# A nanobody at the surface of a FeoA family protein

The surface covered by this nanobody lay on a FeoA family protein from Aminobacterium. It combined the target's amino-terminal segment, a glycine-rich loop, and part of a helix with its neighbouring strand, setting exposed phenylalanines among polar side chains.

Target sequence: MMPLSFVREGAVVKVENLAGGMSFRKRMAELGLLPGSVFTVLRTGGGPFLLKIGETRLALGQGVGNRIFVREI

Starting nanobody, numbered sequentially rather than by an antibody scheme: EVQLVESGGGLVQAGGSLRLFCAASGFTYGTLVTAWLRQAPGKRREWVALIEGDGTKRYAKSVKDRFTISRDNAKNTVSLQMNSLKPEDTAIYFCAKGDIYRGKYYQSWGQGTQVTVSS

The predicted pose of the binder on its target:
């Protein structure tokens, strides 16, 4: 398990935990980022984190990557 | 370019303590996070502890209450105090840093320091 901030580009990961209050967890859930969610890390450098969840691409602000904990699968 | 150098690793008996240090050199930017991760033989790298730019600290459940992450701004170092060490804490420990410079995110990693806990 590691913070999204330190995951390598190209990794396929599963969300293990979200370290934040209810508001943060609700916002992540609305984006499809729940414990058990699987996504591909497309980009970490040079801008927002870019993720692929199914056929959807999602951009996350760099500051939230410390609160999304994942496991590489 | 930021360079990270870990130190303080070694061999210690179970129940003992070690303090690891992570010294950063090179450009100092807006630091989002500094973390310690570890990799045991035959296992994937796992997160141990982190400290955010605002001082917020978080720990993996396996090390909570035994390990303490600290930052010394005057020395540009982050340390990991490891108490009550167990054989399962045996791993290479890596320091990693996430920084923002001109809107771009940069990851930096040290080469690691070995910690071996004998039973």

All structures and binding outcomes here were predictions from modelled interfaces, not measurements.

Target Phe6 sat among binder Val33, Ala35, Ala96, Gln107 and Trp109. Nearby, binder Trp47 covered target Met1, Met2, Pro3 and Phe69. Each mutant was made from, and compared with, the best design so far, called the baseline.

## Around target Phe69 and Ser5

The first mutant had tyrosine in place of binder Arg58, which rested on target Ala19 and Phe69, and asparagine in place of Ile100, which touched target Gln62. It was predicted to bind far less strongly than the baseline. No reliable pose emerged, and neither substitution could be singled out.

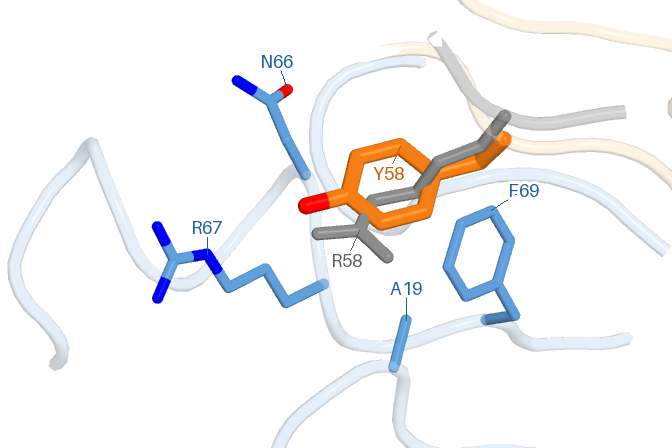
Tyrosine in place of Arg58 near target Ala19 and Phe69, with the old side chain gray, the new one orange and target residues blue. In every panel, a dashed line is a polar contact in that particular model; the text counts only contacts that most of the models share.

Next came tyrosine in place of Ala35, which contacted target Phe6, and histidine in place of Lys104, which lay against target Gly46. Predicted affinity was greatly reduced. The binder's position became uncertain, plausibly because a ring could not fit where a methyl group had been.

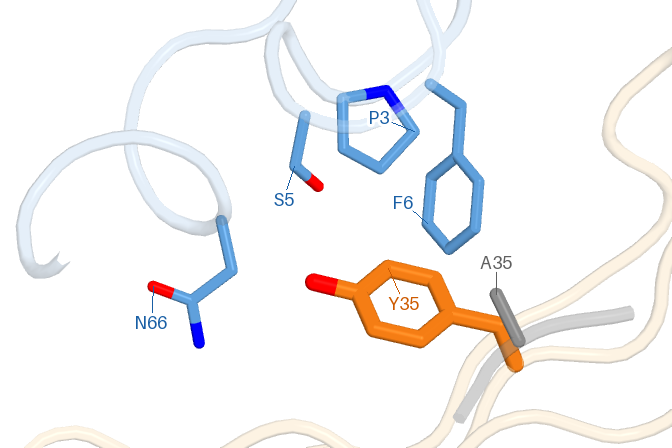
Tyrosine in place of Ala35, near target Pro3 and Phe6.

Phenylalanine in place of Tyr105 was paired with tyrosine in place of Gln107. Both original residues hydrogen-bonded to the target backbone at Ser5, and the glutamine also at Val7. The pair weakened modelled binding. No dependable pose remained, and disruption of those bonds was a possible cause.

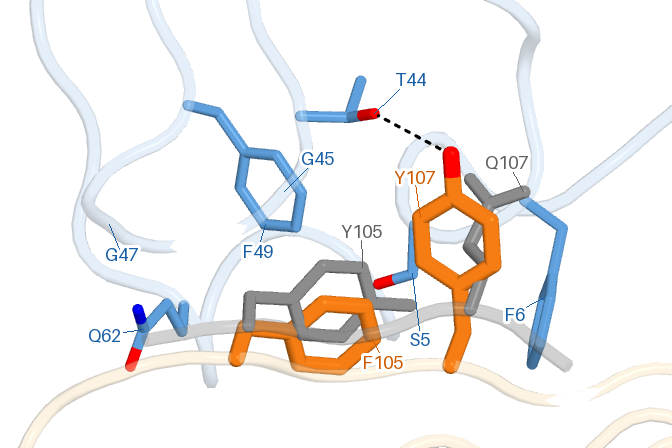
Phenylalanine in place of Tyr105 and tyrosine in place of Gln107, near target Ser5, Phe6 and Phe49.

Isoleucine was tried in place of Leu50, which lay against target Pro3 and Phe69. This mutant was expected to keep roughly the baseline's affinity and was not retained. Isoleucine only grazed those residues and target Asn66, suggesting tolerance for looser packing.

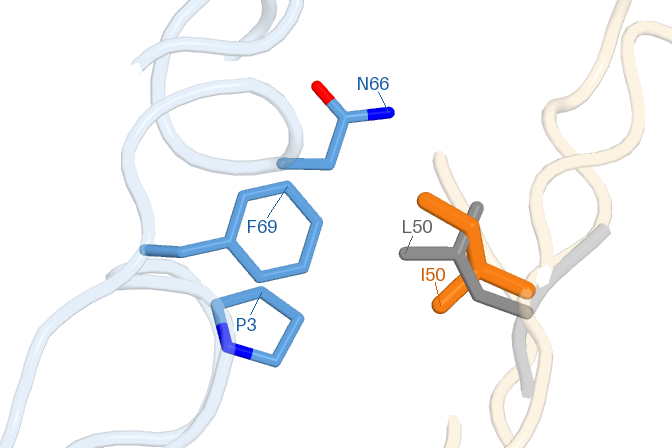
Isoleucine in place of Leu50, near target Pro3, Asn66 and Phe69.

## CDR3 and the pocket for target Phe6

Tryptophan in place of Lys97, which brushed target Phe6, came with serine in place of Lys104, the neighbour of target Gly46. The modelled binder was scarcely more or less sticky, so the baseline stood. Both new residues made only glancing contacts, consistent with peripheral roles.

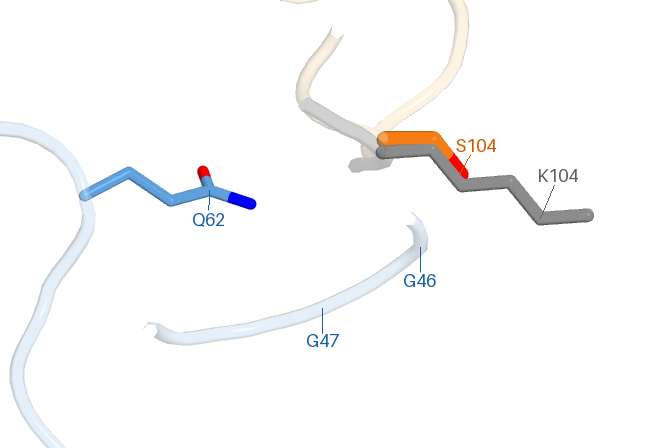
Serine in place of Lys104, near target Gly46 and Gln62.

Tryptophan in place of Lys97 was then combined with methionine in place of Ala96, which directly contacted target Phe6. Computationally, this mutant bound very unfavorably beside the baseline. It had no trustworthy pose. Since the tryptophan had been tolerated before, crowding by methionine was the likelier cause.

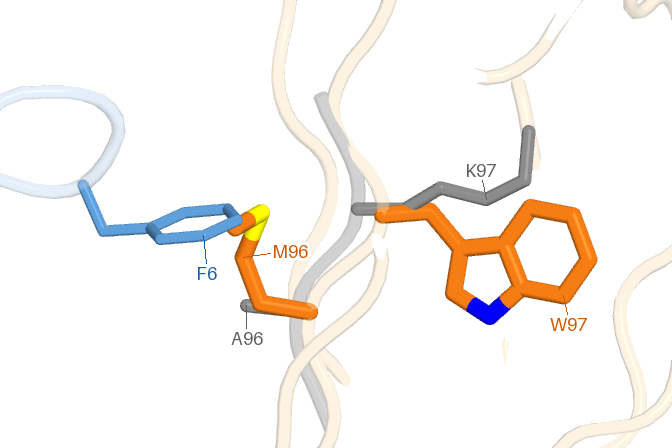
Methionine in place of Ala96 and tryptophan in place of Lys97, laid onto the earlier design's pose beside target Phe6.

Asparagine in place of Ala96 altered that contact with target Phe6 alone. The mutant was predicted to bind much less strongly than the baseline. It could not be placed with confidence; a larger, polar amide probably suited the space beside the ring poorly.

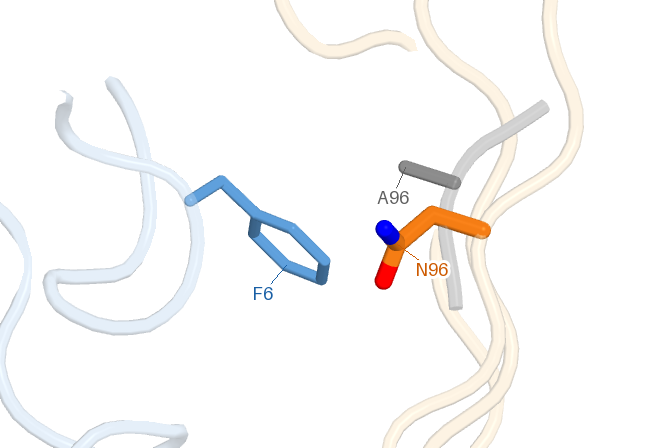
Asparagine in place of Ala96, beside target Phe6.

Valine in place of Ala96 accompanied serine in place of Leu32, which touched target Gln62. Computed affinity was reduced. The pose was again unresolved. Even valine may have been too bulky, although losing the leucine could also have mattered.

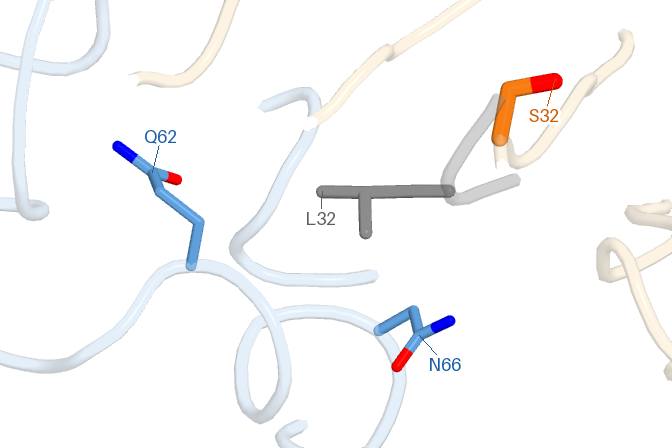
Serine in place of Leu32, near target Gln62 and Asn66.

## The target helix and its neighbours

Still on the starting design, isoleucine went in place of Val33, which touched target Phe6 and Asn66, and leucine in place of Arg58, over target Ala19 and Phe69. Together they strengthened predicted binding, and the mutant became the baseline. Ile33 kept valine's partners, and Leu58 lay on target Phe69. Binder Leu32 gained a backbone hydrogen bond to target Asn66 and binder Glu52 a salt bridge to target Arg67, although binder Arg44 approached the like-charged target Arg71. Removing a positive charge near target Arg67 may have helped.

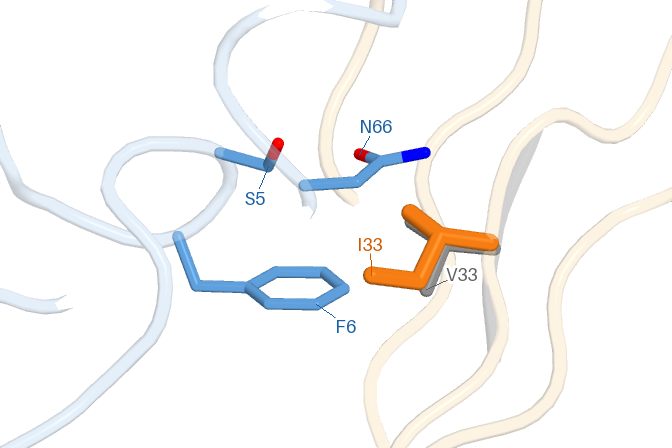
Isoleucine in place of Val33, near target Phe6 and Asn66.

Threonine was put in place of Glu52, which now hydrogen-bonded to target Asn66 and paired with target Arg67. The mutant was expected to lose a great deal of affinity. No convincing complex formed, presumably because a short, neutral side chain could not replace the salt bridge.

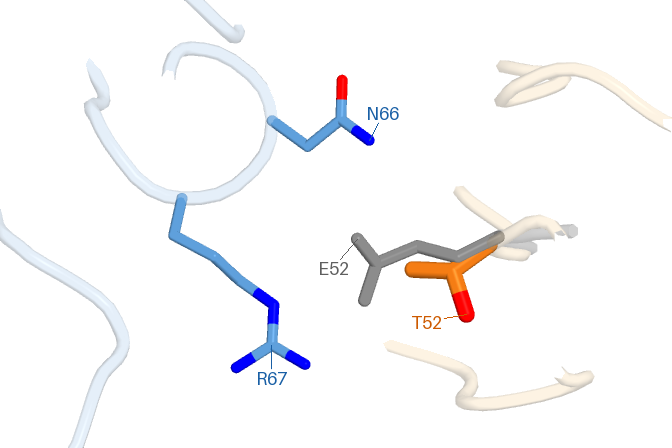
Threonine in place of Glu52, laid onto the earlier design's pose near target Asn66 and Arg67.

Phenylalanine in place of Tyr105 returned with valine in place of Gln107, changing both residues that bonded to the target backbone around Ser5. The modelled binder became less sticky. Both new side chains still touched the target, but those hydrogen bonds and the contact with target Phe49 were gone. Nonpolar packing apparently could not stand in for them.

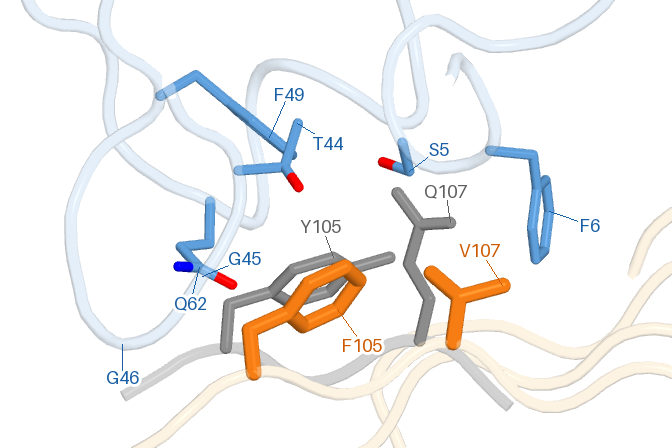
Phenylalanine in place of Tyr105 and valine in place of Gln107, near target Ser5, Phe6 and Phe49.

Valine in place of Ile33 restored the original residue against target Phe6 and Asn66. Computationally, it bound comparably to the baseline, which kept isoleucine. Valine held both contacts, although binder Leu32 lost its hydrogen bond and nearby packing shifted. This pointed to Leu58 as the main source of the earlier gain.

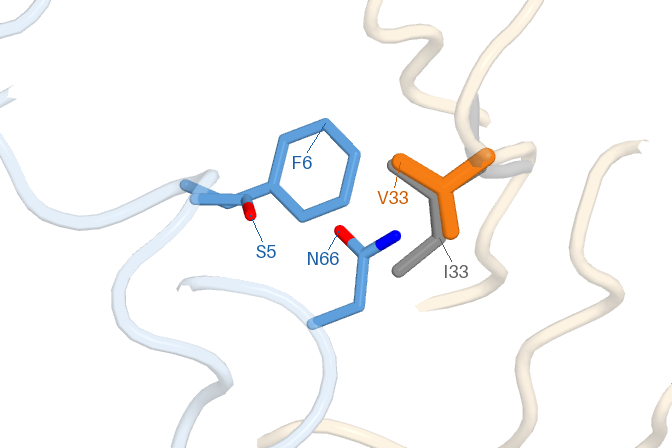
Valine in place of Ile33, near target Phe6 and Asn66.

Methionine in place of Ile33 changed the same contact with target Phe6 and Asn66. This mutant was predicted to bind far less strongly than the baseline. Its pose was undetermined, and the site seemed to prefer compact, branched residues to a long, flexible one.

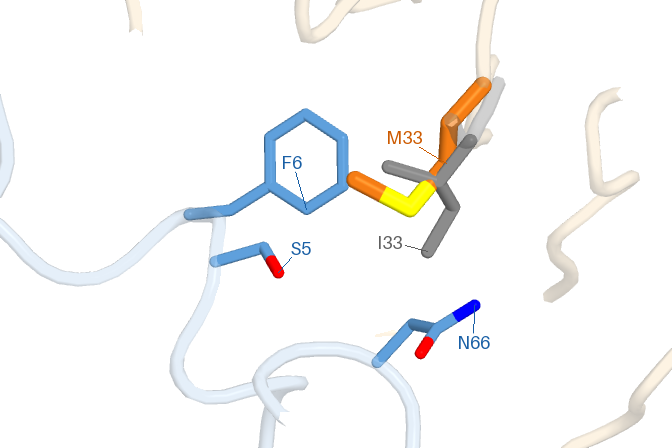
Methionine in place of Ile33, near target Phe6 and Asn66.

## The two target rings, Phe69 and Phe6

Glycine in place of Leu50 and isoleucine in place of Leu58 changed two residues covering target Phe69. Predicted affinity was reduced. Ile58 touched target Arg67 and Phe69, but Gly50 made no lasting contact, and binder Trp47 lost its packing on target Met1. The gap left by glycine was a plausible cause.

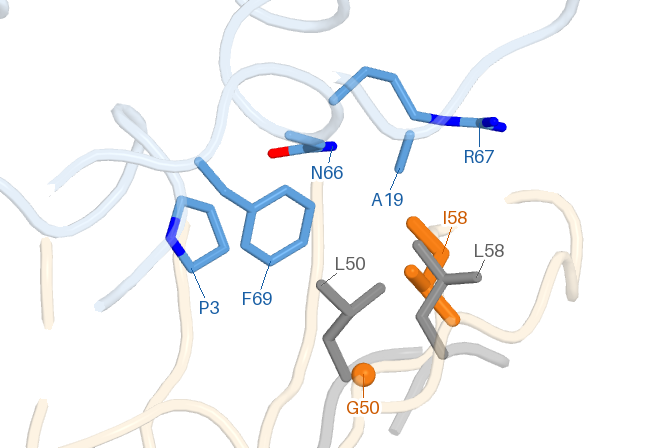
Glycine in place of Leu50 and isoleucine in place of Leu58, near target Pro3, Arg67 and Phe69.

Leucine in place of Ala35 and arginine in place of Ala96 changed both alanines against target Phe6. They severely weakened computed binding. No reliable pose was found, and overfilling of the pocket would fit this and every earlier enlargement at either position.

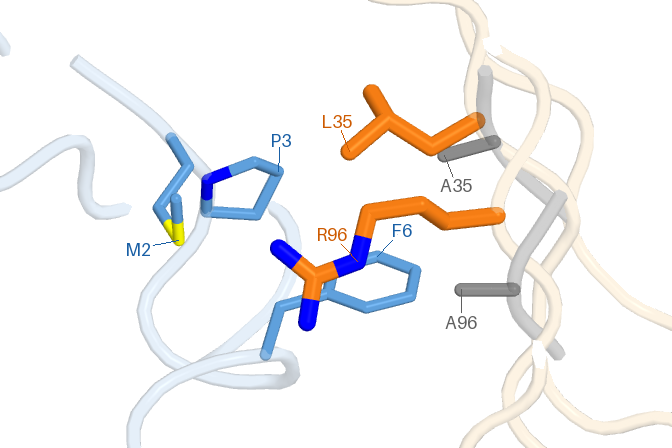
Leucine in place of Ala35 and arginine in place of Ala96, near target Met2, Pro3 and Phe6.

Tyrosine in place of Leu58, on target Phe69, was combined with serine in place of Gly98, which skimmed target Phe6. A large loss of affinity was predicted. The binder had no settled position. Tyrosine at 58 had now appeared in two poor mutants, hinting at excess bulk, but neither tested it alone.

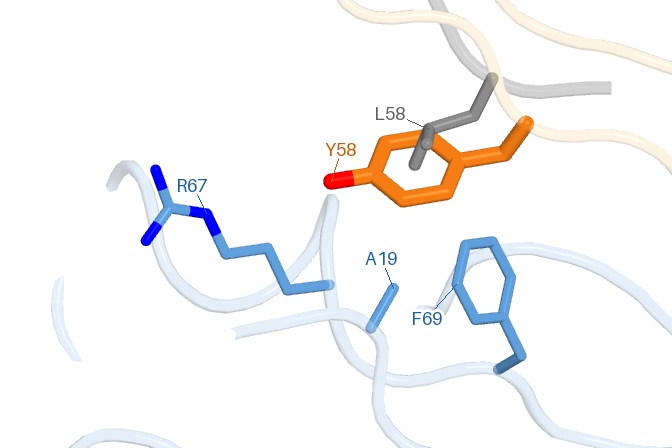
Tyrosine in place of Leu58, near target Ala19, Arg67 and Phe69.

## The polar rim at target Arg67 and Gln62

Arginine in place of Gly30, which had no persistent target contact, came with glutamine in place of Thr56, which just reached target Arg67. The modelled binder became stickier, and both were carried forward. Neither residue gained a contact, although binder Leu58 now also leaned on target Arg67. The contacts did not clearly explain the gain.

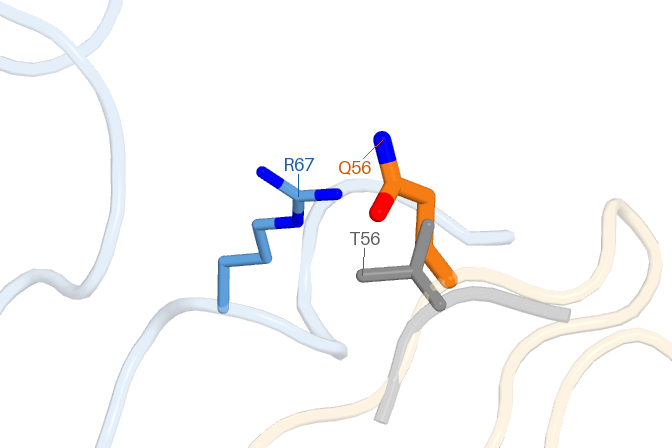
Glutamine in place of Thr56, near target Arg67.

Serine was tried in place of Ile100, which lay against target Gln62. Computationally, the mutant bound more favorably than the baseline and replaced it. Ser100 hydrogen-bonded to target Gln62, while binder Lys104 and Tyr105 lost contacts with target Gly46. A small hydroxyl group probably complemented the glutamine's amide better than a hydrocarbon did.

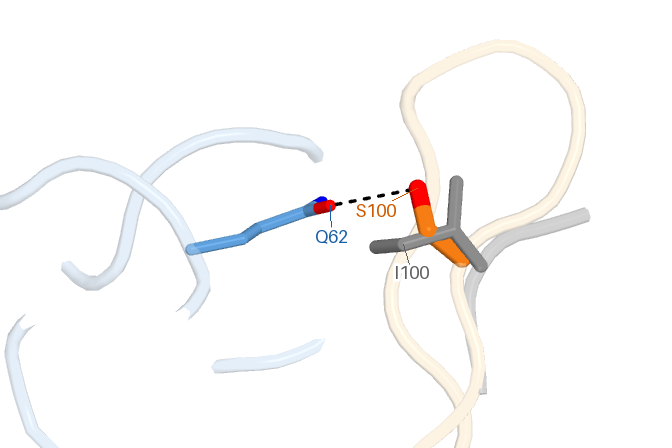
Serine in place of Ile100, beside target Gln62.

## The whole interface

The best design carried Arg30, Ile33, Gln56, Leu58 and Ser100. It had a confidently modelled interface and was predicted to bind far better than the starting nanobody.

Final sequence: EVQLVESGGGLVQAGGSLRLFCAASGFTYRTLITAWLRQAPGKRREWVALIEGDGQKLYAKSVKDRFTISRDNAKNTVSLQMNSLKPEDTAIYFCAKGDSYRGKYYQSWGQGTQVTVSS

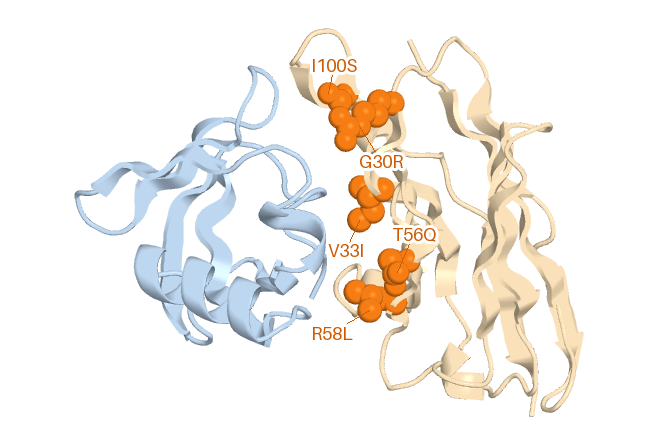
The final complex, with the target pale blue, the binder pale orange and side chains that differ from the start as orange spheres.

The predictions favored a close-fitting pocket for target Phe6, with alanine at binder positions 35 and 96 and valine or isoleucine at 33. Over target Phe69 they favored medium-sized aliphatic residues: leucine or isoleucine at 50 and leucine at 58. Binder Trp47 and Trp109 contacted these hydrophobic patches but were never varied.

Around this core, the favored binder residues were polar: Glu52 for target Asn66 and Arg67, Ser100 for target Gln62, and Tyr105 with Gln107 for the target backbone around Ser5. The predictions argued against enlarging the pocket alanines, putting methionine at 33, or removing those polar bonds. Less certainly, since each appeared only alongside another substitution, they also disfavored glycine at 50 and tyrosine at 58.